Reading a nanobody interface, one mutant at a time

Our starting design is a 126-residue nanobody set against a Halobacterial output domain-containing protein from Salinadaptatus halalkaliphilus, possibly just one domain of it. Every structure and outcome here is a computer's prediction, not a laboratory measurement.

Target: MSDPTESQSHTTTRPISERVIRAVASHEGRDPLDLEPPLYDAINPESLDALFKQDTVDGRLTFEWQGYRIDVTADGSVDLTKR

Starting binder: DVQLVESGGGLVQAGGSLRLSCAASGFTDDNSVMYWGRQAPGKGREWVSGIILKNNIIAYASSVKGRFTISRDNAKNTLYLQMNNLKPEDTALYYCVKLPVDRDDSGNPYRVDEYWGQGTQVTVSS

Computed backbone of the complex, before any changes:
């Protein structure tokens, strides 16, 4: 069950790269800072954050990291599928 | 400095195909994002498909996934959009955008203006 907080619902600017890191760390039960290899090895985090401009309402990309297939949509949704 | 020129638009019947090209001149950098957008008359801009050049990671809007394919030719600095099974609602001015870039001499992200092409018209008749 996802944990939507009211502060997250009222804040609109969490970067997609951070959401990916948090999703994987949560699934692994690990501190985000302890994930190896780092996200940068799989995808440039600045490019990921820039790919969907703020006015993008529809978009989806897929990549692999940490043994997951990671699906990201422009609204910031992250879906993990174990390899 | 960077110049983007789109071509390949035209008039096509529904169900048809077109291939758009976006030729980039000037500096090419693998740390860039490029994308195709479109704008129908009287409507806002719509993001269509993009690519993260360094990782060759591609994304699509759901309205075009399965019908459109983005690709590139690094040797020619050209981004392509193959559009199949075209529909009247795909009628729009199609443009490419390059989002540089990178870091200044100190390694800080340097926000530069986005580079935009002038666009190429695609008209899909029913």
């Amino acid at each position: 069950m996802s944990d939507p907080t009211e502060s997250q619902s009222h804040t609109t600017t969490r970067p997609i790269s951070e959401r990916v890191i948090r999703a994987v760390a949560s699934h692994e039960g690990r501190d985000p800072l302890d994930l190896e290899p780092p996200l940068y090895d799989a995808i440039n985090p600045e490019s990921l954050d820039a790919l969907f401009k703020q006015d993008t309402v529809d978009g989806r990309l897929t990549f692999e990291w940490q043994g997951y297939r990671i699906d990201v949509t422009a609204d910031g949704s992250v879906d993990l599928t174990k390899r | 400095d960077v110049q983007l020129v789109e071509s390949g638009g035209g008039l096509v019947q529904a169900g048809g195909s077109l291939r758009l090209s976006c030729a980039a001149s000037g500096f090419t950098d693998d740390n860039s994002v490029m994308y195709w957008g479109r704008q129908a008359p009287g409507k806002g801009r719509e993001w269509v498909s993009g690519i993260i050049l360094k990782n060759n990671i591609i994304a699509y809007a759901s309205s075009v996934k399965g019908r459109f394919t983005i690709s590139r030719d690094n040797a020619k600095n050209t981004l392509y959009l193959q559009m199949n099974n075209l529909k009247p609602e795909d009628t729009a001015l199609y443009y490419c955008v390059k989002l540089p870039v990178d870091r200044d001499d100190s390694g800080n992200p340097y926000r530069v203006d986005e580079y935009w092409g002038q666009g190429t018209q695609v008209t899909v008749s029913s």

Residues are numbered sequentially along each chain, not by an antibody scheme. The binder's CDR2 lays Ile52, Ile57 and Ala59 on a hydrophobic patch formed by target Ile43, Leu48, Leu51, Phe52 and Leu61. Framework Trp47 covers target Leu51 and Phe52, while framework Tyr60 pairs backbones with target Arg60. From CDR3, Arg103 and Glu114 form salt bridges to target Glu46 and Lys53, respectively. This design is our first baseline.

1. Does N31S+I57T+L99K favour or disfavour binding? It is predicted to disfavour it strongly. Binder Thr57 still meets target Ile43 and Leu61, but offers less hydrocarbon than isoleucine. Binder position 99 moves from target Lys53 to Ala50, bringing a positive charge into that lysine's neighbourhood. Ser31 gives up a faint contact with target Asn44, and binder Asn55 loses its hydrogen bond to that residue's backbone. Any of these could contribute.

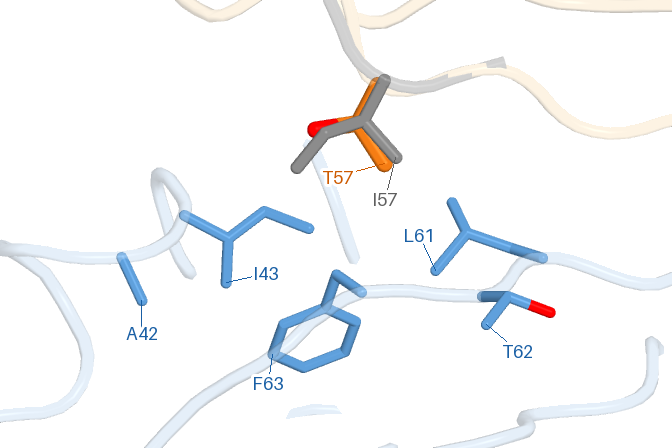
I57T beside target Ile43, Leu61 and Phe63, with the old side chain gray, the new one orange and the target's residues blue. Only one of the repeated predictions is pictured each time, with dashes for its possible hydrogen bonds; the discussion ignores those that don't recur across predictions.

2. Does G50L+P109N strengthen the binder's hold? No, predicted binding gets much weaker, and the complex cannot be placed reliably. In the baseline, binder Gly50 grazes target Leu51 and Pro109 grazes target Glu46. A light contact need not mean spare room: glycine may be what lets the surfaces approach, though losing proline's rigidity could also matter.

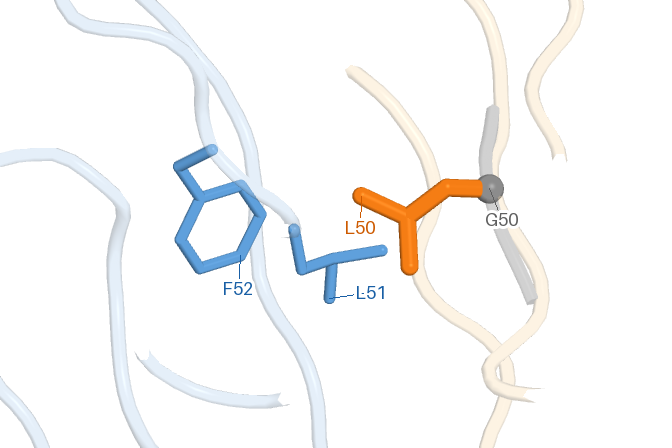
G50L laid onto the earlier pose, beside target Leu51 and Phe52.

3. If we introduce V33D+I51G, should we expect improvement? No, expect a steep decline, with no dependable binding arrangement. Binder Val33 rests on target Ser47 and Leu51, where aspartate would probably bury a charge. Binder Ile51 hardly meets the target, but removing its side chain may loosen the base of CDR2.

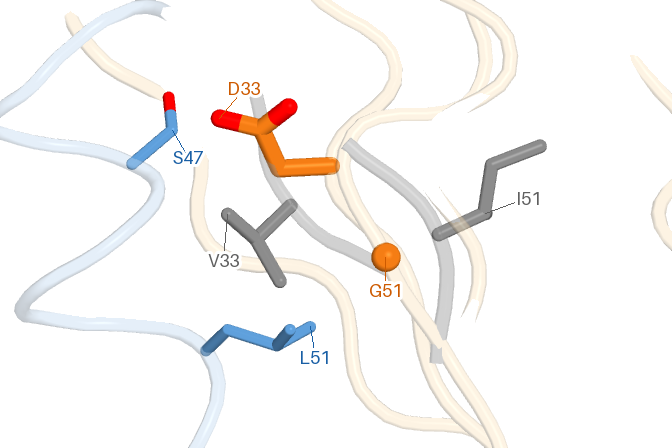
V33D+I51G laid onto the earlier pose, beside target Ser47 and Leu51.

4. Which way does V33L+K54V+N55V move binding? Sharply down, in the prediction, leaving the docking uncertain. Binder Lys54 had hydrogen-bonded to target Tyr40, and Asn55 to the backbone of target Asn44; valine's side chain can do neither. Leucine keeps binder position 33 hydrophobic but may be too long against target Leu51.

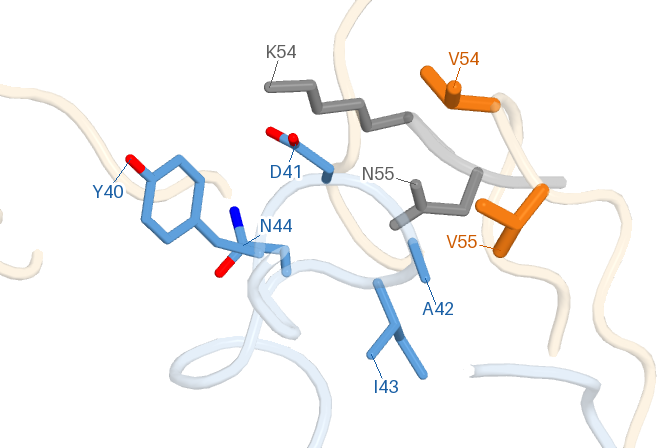
K54V and N55V beside target Tyr40, Ile43 and Asn44.

5. Does S32G+R103Y+R111I tighten the hold? Yes, predicted binding strengthens, and this mutant becomes the baseline. Binder Ile111 settles on target Ala50, a small nonpolar partner, where arginine had no lasting contact. Gly32 brushes target Ser47. Tyr103 gives up the salt bridge to target Glu46 and only skims Asn44, so that bridge appears dispensable. We cannot tell which substitution supplies the gain.

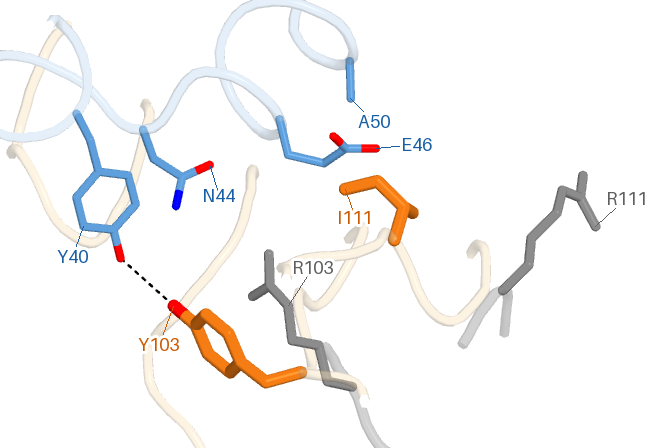
R103Y and R111I beside target Asn44, Glu46 and Ala50.

6. Should we expect G50I+K54R+Y110L to improve the binder? No, expect a large decline and no trustworthy placement. In this baseline, binder Lys54 has no stable partner and Tyr110 only grazes target Glu46, so little direct contact is at stake there. Suspicion falls on binder position 50, again enlarged beside target Leu51.

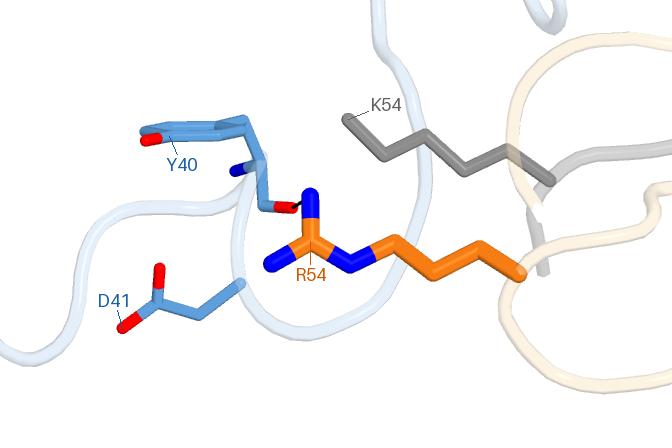
K54R beside target Tyr40 and Asp41.

7. Does G32L+V33F+P109Y+I111D help or hinder binding? It is predicted to hinder it severely, and no convincing complex emerges. Binder positions 32 and 33 gain bulk against the target helix bearing Ser47, Ala50 and Leu51, as does position 109 against target Glu46. Asp111 replaces a hydrophobic partner for target Ala50 with a charge. Crowding and poor chemical matching are both plausible.

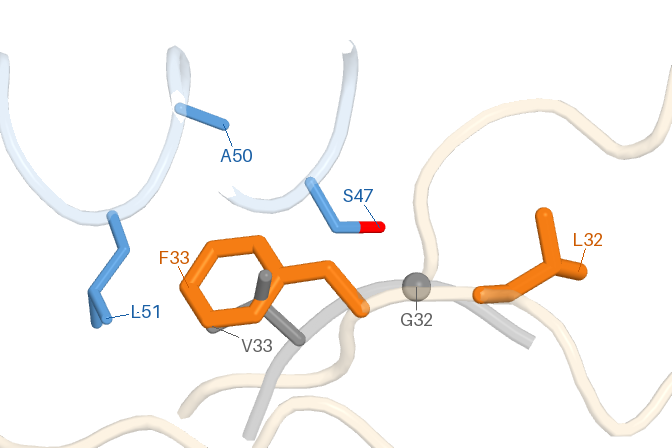
V33F and G32L beside target Ser47, Ala50 and Leu51.

8. Does I52S+I57G+L99Y+E114N make the hold stronger? No, modelled binding is far weaker, with the binder's position unresolved. Binder Ile52 and Ile57 together covered target Ile43, Leu48, Leu51, Leu61 and Phe63, and serine and glycine would leave much of that surface bare. Binder Asn114 also lacks the charge to pair with target Lys53, while Tyr99 adds bulk nearby.

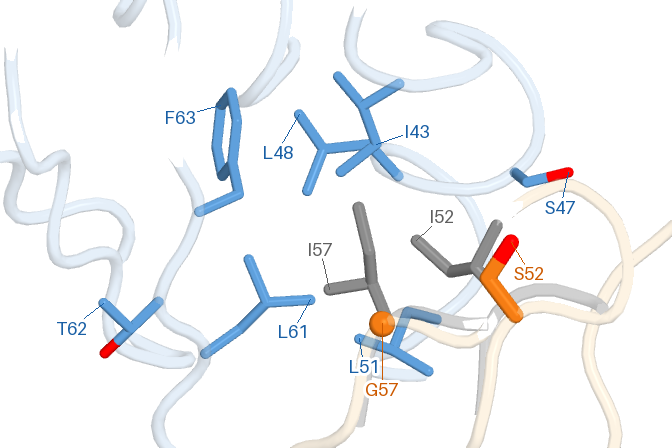
I52S and I57G laid onto the earlier pose, beside target Ile43, Leu48, Leu51, Leu61 and Phe63.

9. If we introduce L99V+V101I, should the binder improve? Yes, improvement is expected, and both substitutions join the baseline. Binder Ile101 lies against target Glu46 and Ser47, where valine merely grazed Ser47. Val99 withdraws from target Lys53 and stays lightly on Ala50. Although binder Ile111 loses its packing on Ala50, the pair may seat CDR3 better along the helix.

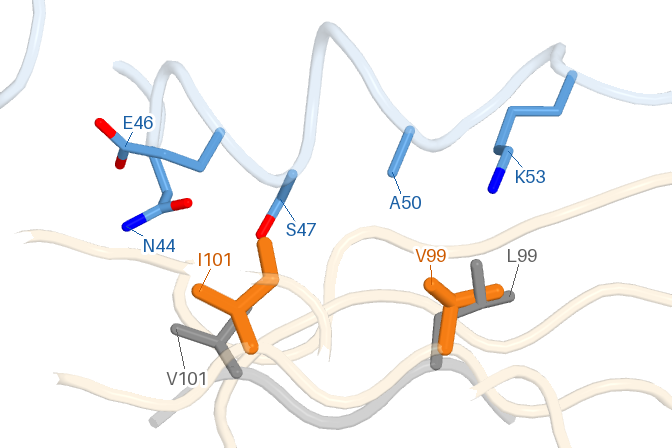
V101I and L99V beside target Glu46, Ser47, Ala50 and Lys53.

10. Does V33P+K54I+I58P+I111Y favour binding? The prediction says it does, so this mutant is our new baseline. Binder Pro33 keeps valine's contacts with target Ser47, Ala50 and Leu51. Ile54 sits more fully on target Asn44, and Tyr111 on Ala50. Pro58 still only brushes target Leu61, while binder Ile52 trades target Leu51 for Leu61. Extra packing and proline's stiffening effect may both help.

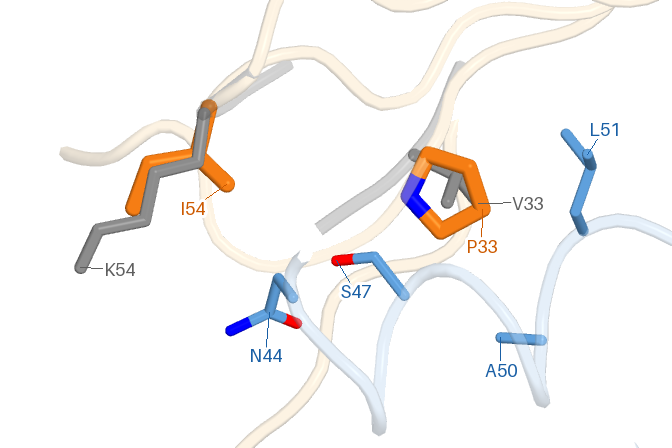
V33P and K54I beside target Asn44, Ser47, Ala50 and Leu51.

11. Does G50Y+I52R+I101H+Y111T reinforce the hold? No, predicted binding falls drastically, and no arrangement is credible. Binder Arg52 would push a charge among target Ile43, Leu48 and Leu61, while Tyr50 would need room beside target Leu51. Those seem the likeliest problems, though the binder's packing at positions 101 and 111, on target Glu46 and Ala50, is also at stake.

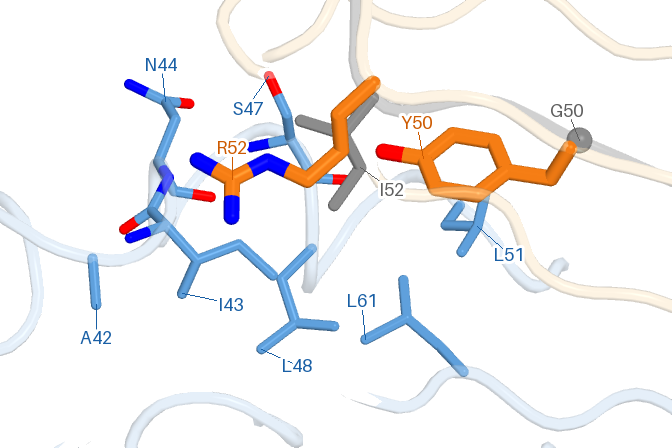
I52R and G50Y laid onto the earlier pose, beside target Ile43, Leu48, Leu51 and Leu61.

12. Would we expect N55Q+D102T+E114D to be an improvement? No, expect no meaningful change; the baseline stays. Binder Gln55 preserves the hydrogen bond to target Asn44's backbone and extends its packing to Ala42. Asp114 keeps the salt bridge to target Lys53, and binder position 102 remains unengaged. The same chemistry at slightly different lengths seems to serve equally well.

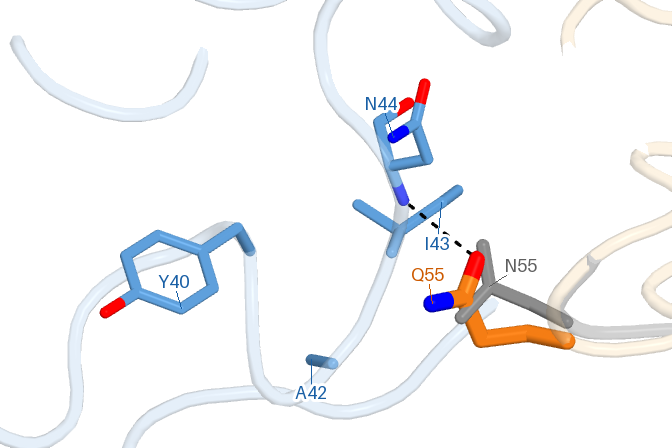
N55Q beside target Ala42, Ile43 and Asn44.

13. Is I51V+I52V+I54Y+E114N favourable for binding? It is predicted to be strongly unfavourable, and the binder shifts. Binder Val52 keeps only target Ser47, losing Ile43, Leu48 and Leu61. Val51 and Tyr54 have no stable contact, and Asn114 loses the bridge to target Lys53. Hydrogen bonds from binder Gly32 to target Ser47 and binder Trp47 to target Leu51 disappear too. Even conservative trimming may underfill the hydrophobic patch, though the substitutions cannot be separated.

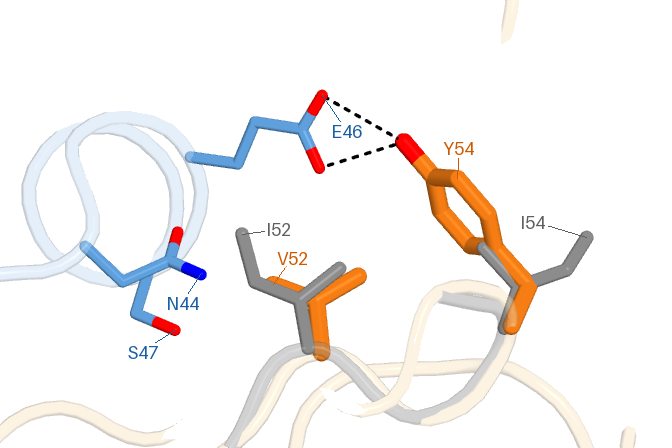
I52V and I54Y, with the old binder laid onto the new pose, beside target Asn44, Glu46 and Ser47.

14. Does I101V+Y103R+Y111G strengthen the hold? No, predicted binding stays roughly where it was, and we keep the baseline. Binder Val101 still meets target Glu46, but positions 103 and 109 leave it, and Gly111 leaves target Ala50. The backbone hydrogen bond to target Ser47 passes from binder Gly32 to Asn31, and binder Ile52 swaps target Leu48 for Leu51. These CDR3 contacts seem more negotiable than the hydrophobic centre.

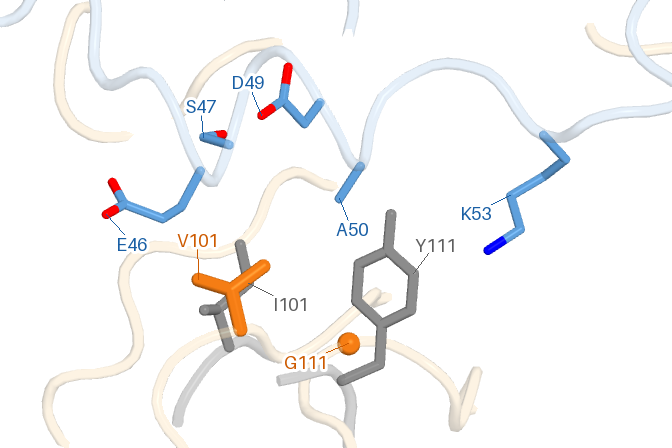
I101V and Y111G beside target Glu46, Ser47 and Ala50.

15. If we introduce N55I+I101Y+Y103R, should we expect a gain? No, expect a large decline. Binder Arg103 forms a salt bridge with target Glu46, and Tyr101 hydrogen-bonds to target Asn44. But binder Ile55 loses both its packing on target Ile43 and its hydrogen bond to Asn44's backbone. Since Arg103 was tolerated in the previous mutant, that loss is a reasonable suspect, as is the bulk of Tyr101.

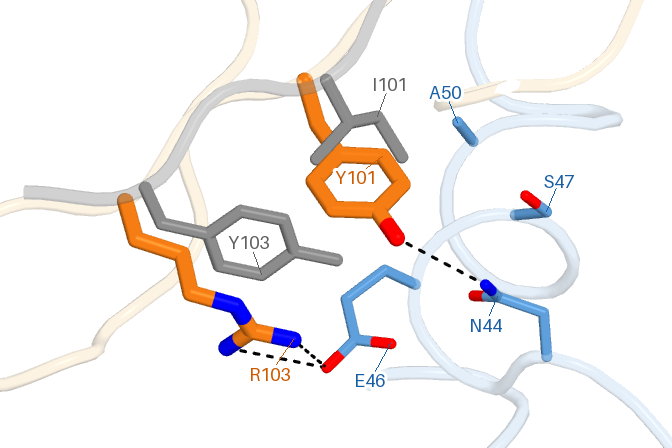
I101Y and Y103R beside target Asn44, Glu46 and Ser47.

16. Does N55Q+N56G+E114D favour or disfavour binding? It is predicted to do neither, so the baseline stands. Binder Gln55 again reaches target Asn44's backbone, and Asp114 again pairs with target Lys53. Binder position 56 has no lasting partner as either asparagine or glycine. Binder Ile52 picks up target Leu51 without evident benefit.

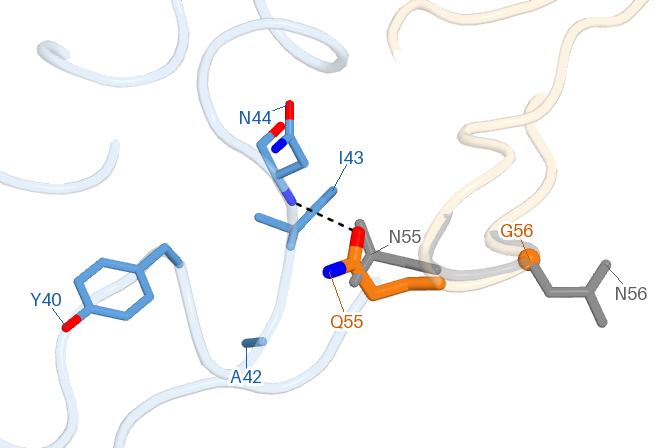
N55Q and N56G beside target Ala42, Ile43 and Asn44.

17. Does Y111M+E114D firm up the hold? No, computed binding is about the same, and the baseline is unchanged. Binder Asp114 maintains the bridge to target Lys53, while Met111 lets go of target Ala50. As with glycine earlier, losing that contact appears to cost little.

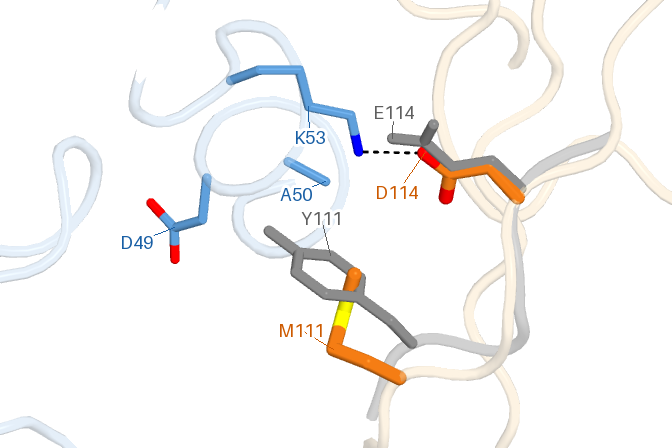
Y111M and E114D beside target Ala50 and Lys53.

18. Should Y35F+I52Y+P58V give us a better binder? No, expect a steep decline, with no reliable fit. Binder Tyr35 and Pro58 touch the target only lightly, whereas Ile52 nestles among target Ile43, Ser47, Leu48 and Leu61. A broad, rigid tyrosine ring probably suits that space poorly, suggesting that shape matters as well as hydrophobicity.

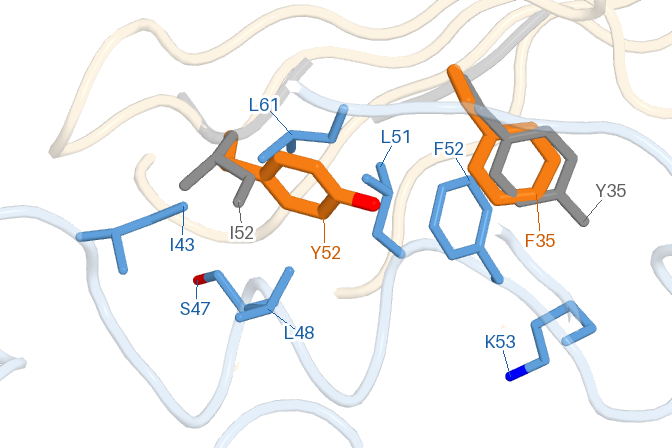
I52Y and Y35F laid onto the earlier pose, beside target Ile43, Leu48, Leu51, Lys53 and Leu61.

19. Does P33Q+G50R+A59E+Y111D work for or against binding? Heavily against, in the prediction, and the complex is left ill-defined. Each substitution brings a polar or charged group to nonpolar target surface: binder positions 33 and 50 face Leu51, position 59 faces Phe52 and Leu61, and position 111 faces Ala50. Shedding water from such groups without giving them partners is probably costly.

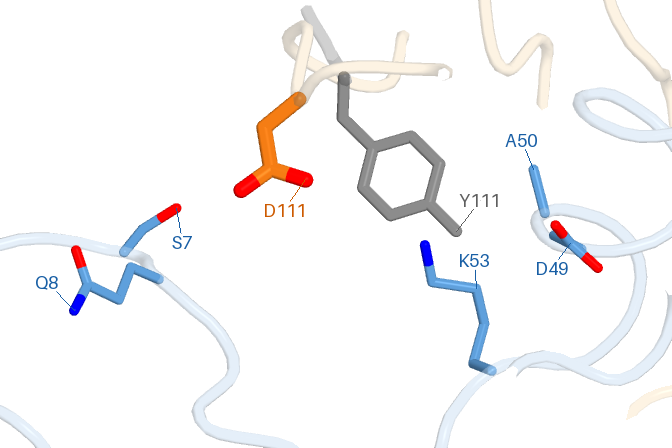
Y111D laid onto the earlier pose, beside target Asp49, Ala50 and Lys53.

The best design overall is mutant 10, with a confidently modelled interface and predicted binding far better than the start. It carries S32G+V33P+K54I+I58P+L99V+V101I+R103Y+R111Y.

Final binder: DVQLVESGGGLVQAGGSLRLSCAASGFTDDNGPMYWGRQAPGKGREWVSGIILINNIPAYASSVKGRFTISRDNAKNTLYLQMNNLKPEDTALYYCVKVPIDYDDSGNPYYVDEYWGQGTQVTVSS

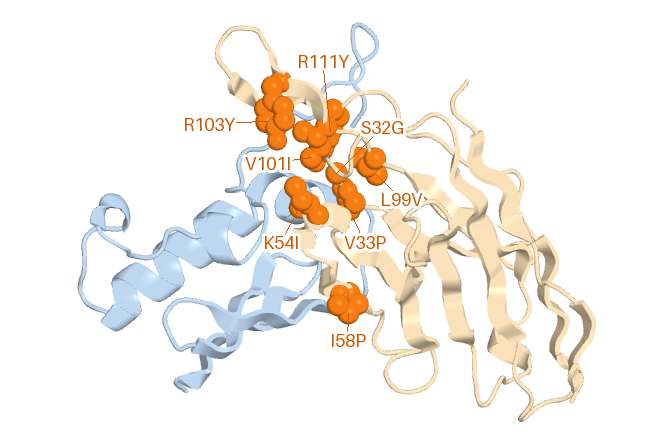
The whole final complex, with the target pale blue, the binder pale orange and side chains that differ from the start as orange spheres.

So what does this target want? Substitutions always came in groups, so lessons about single positions are inferences. The predictions favour close-fitting nonpolar cover for its hydrophobic patch: isoleucine at binder positions 52 and 57, alanine at 59, and compact proline or valine at 33. Binder Trp47, Tyr60 and Ser62 also hold target Leu51, Arg60 and Asp58, respectively, though none was varied.

Around that centre, the predictions favour an amide at binder position 55 for target Asn44's backbone, an acid at 114 for target Lys53, and isoleucine or valine at 101 against target Glu46. Binder positions 103 and 111 are more forgiving. They argue against enlarging binder Gly50, resizing Ile52, putting bulk at 33 or burying charge on the patch, and a new salt bridge at the rim is no guarantee of better predicted binding.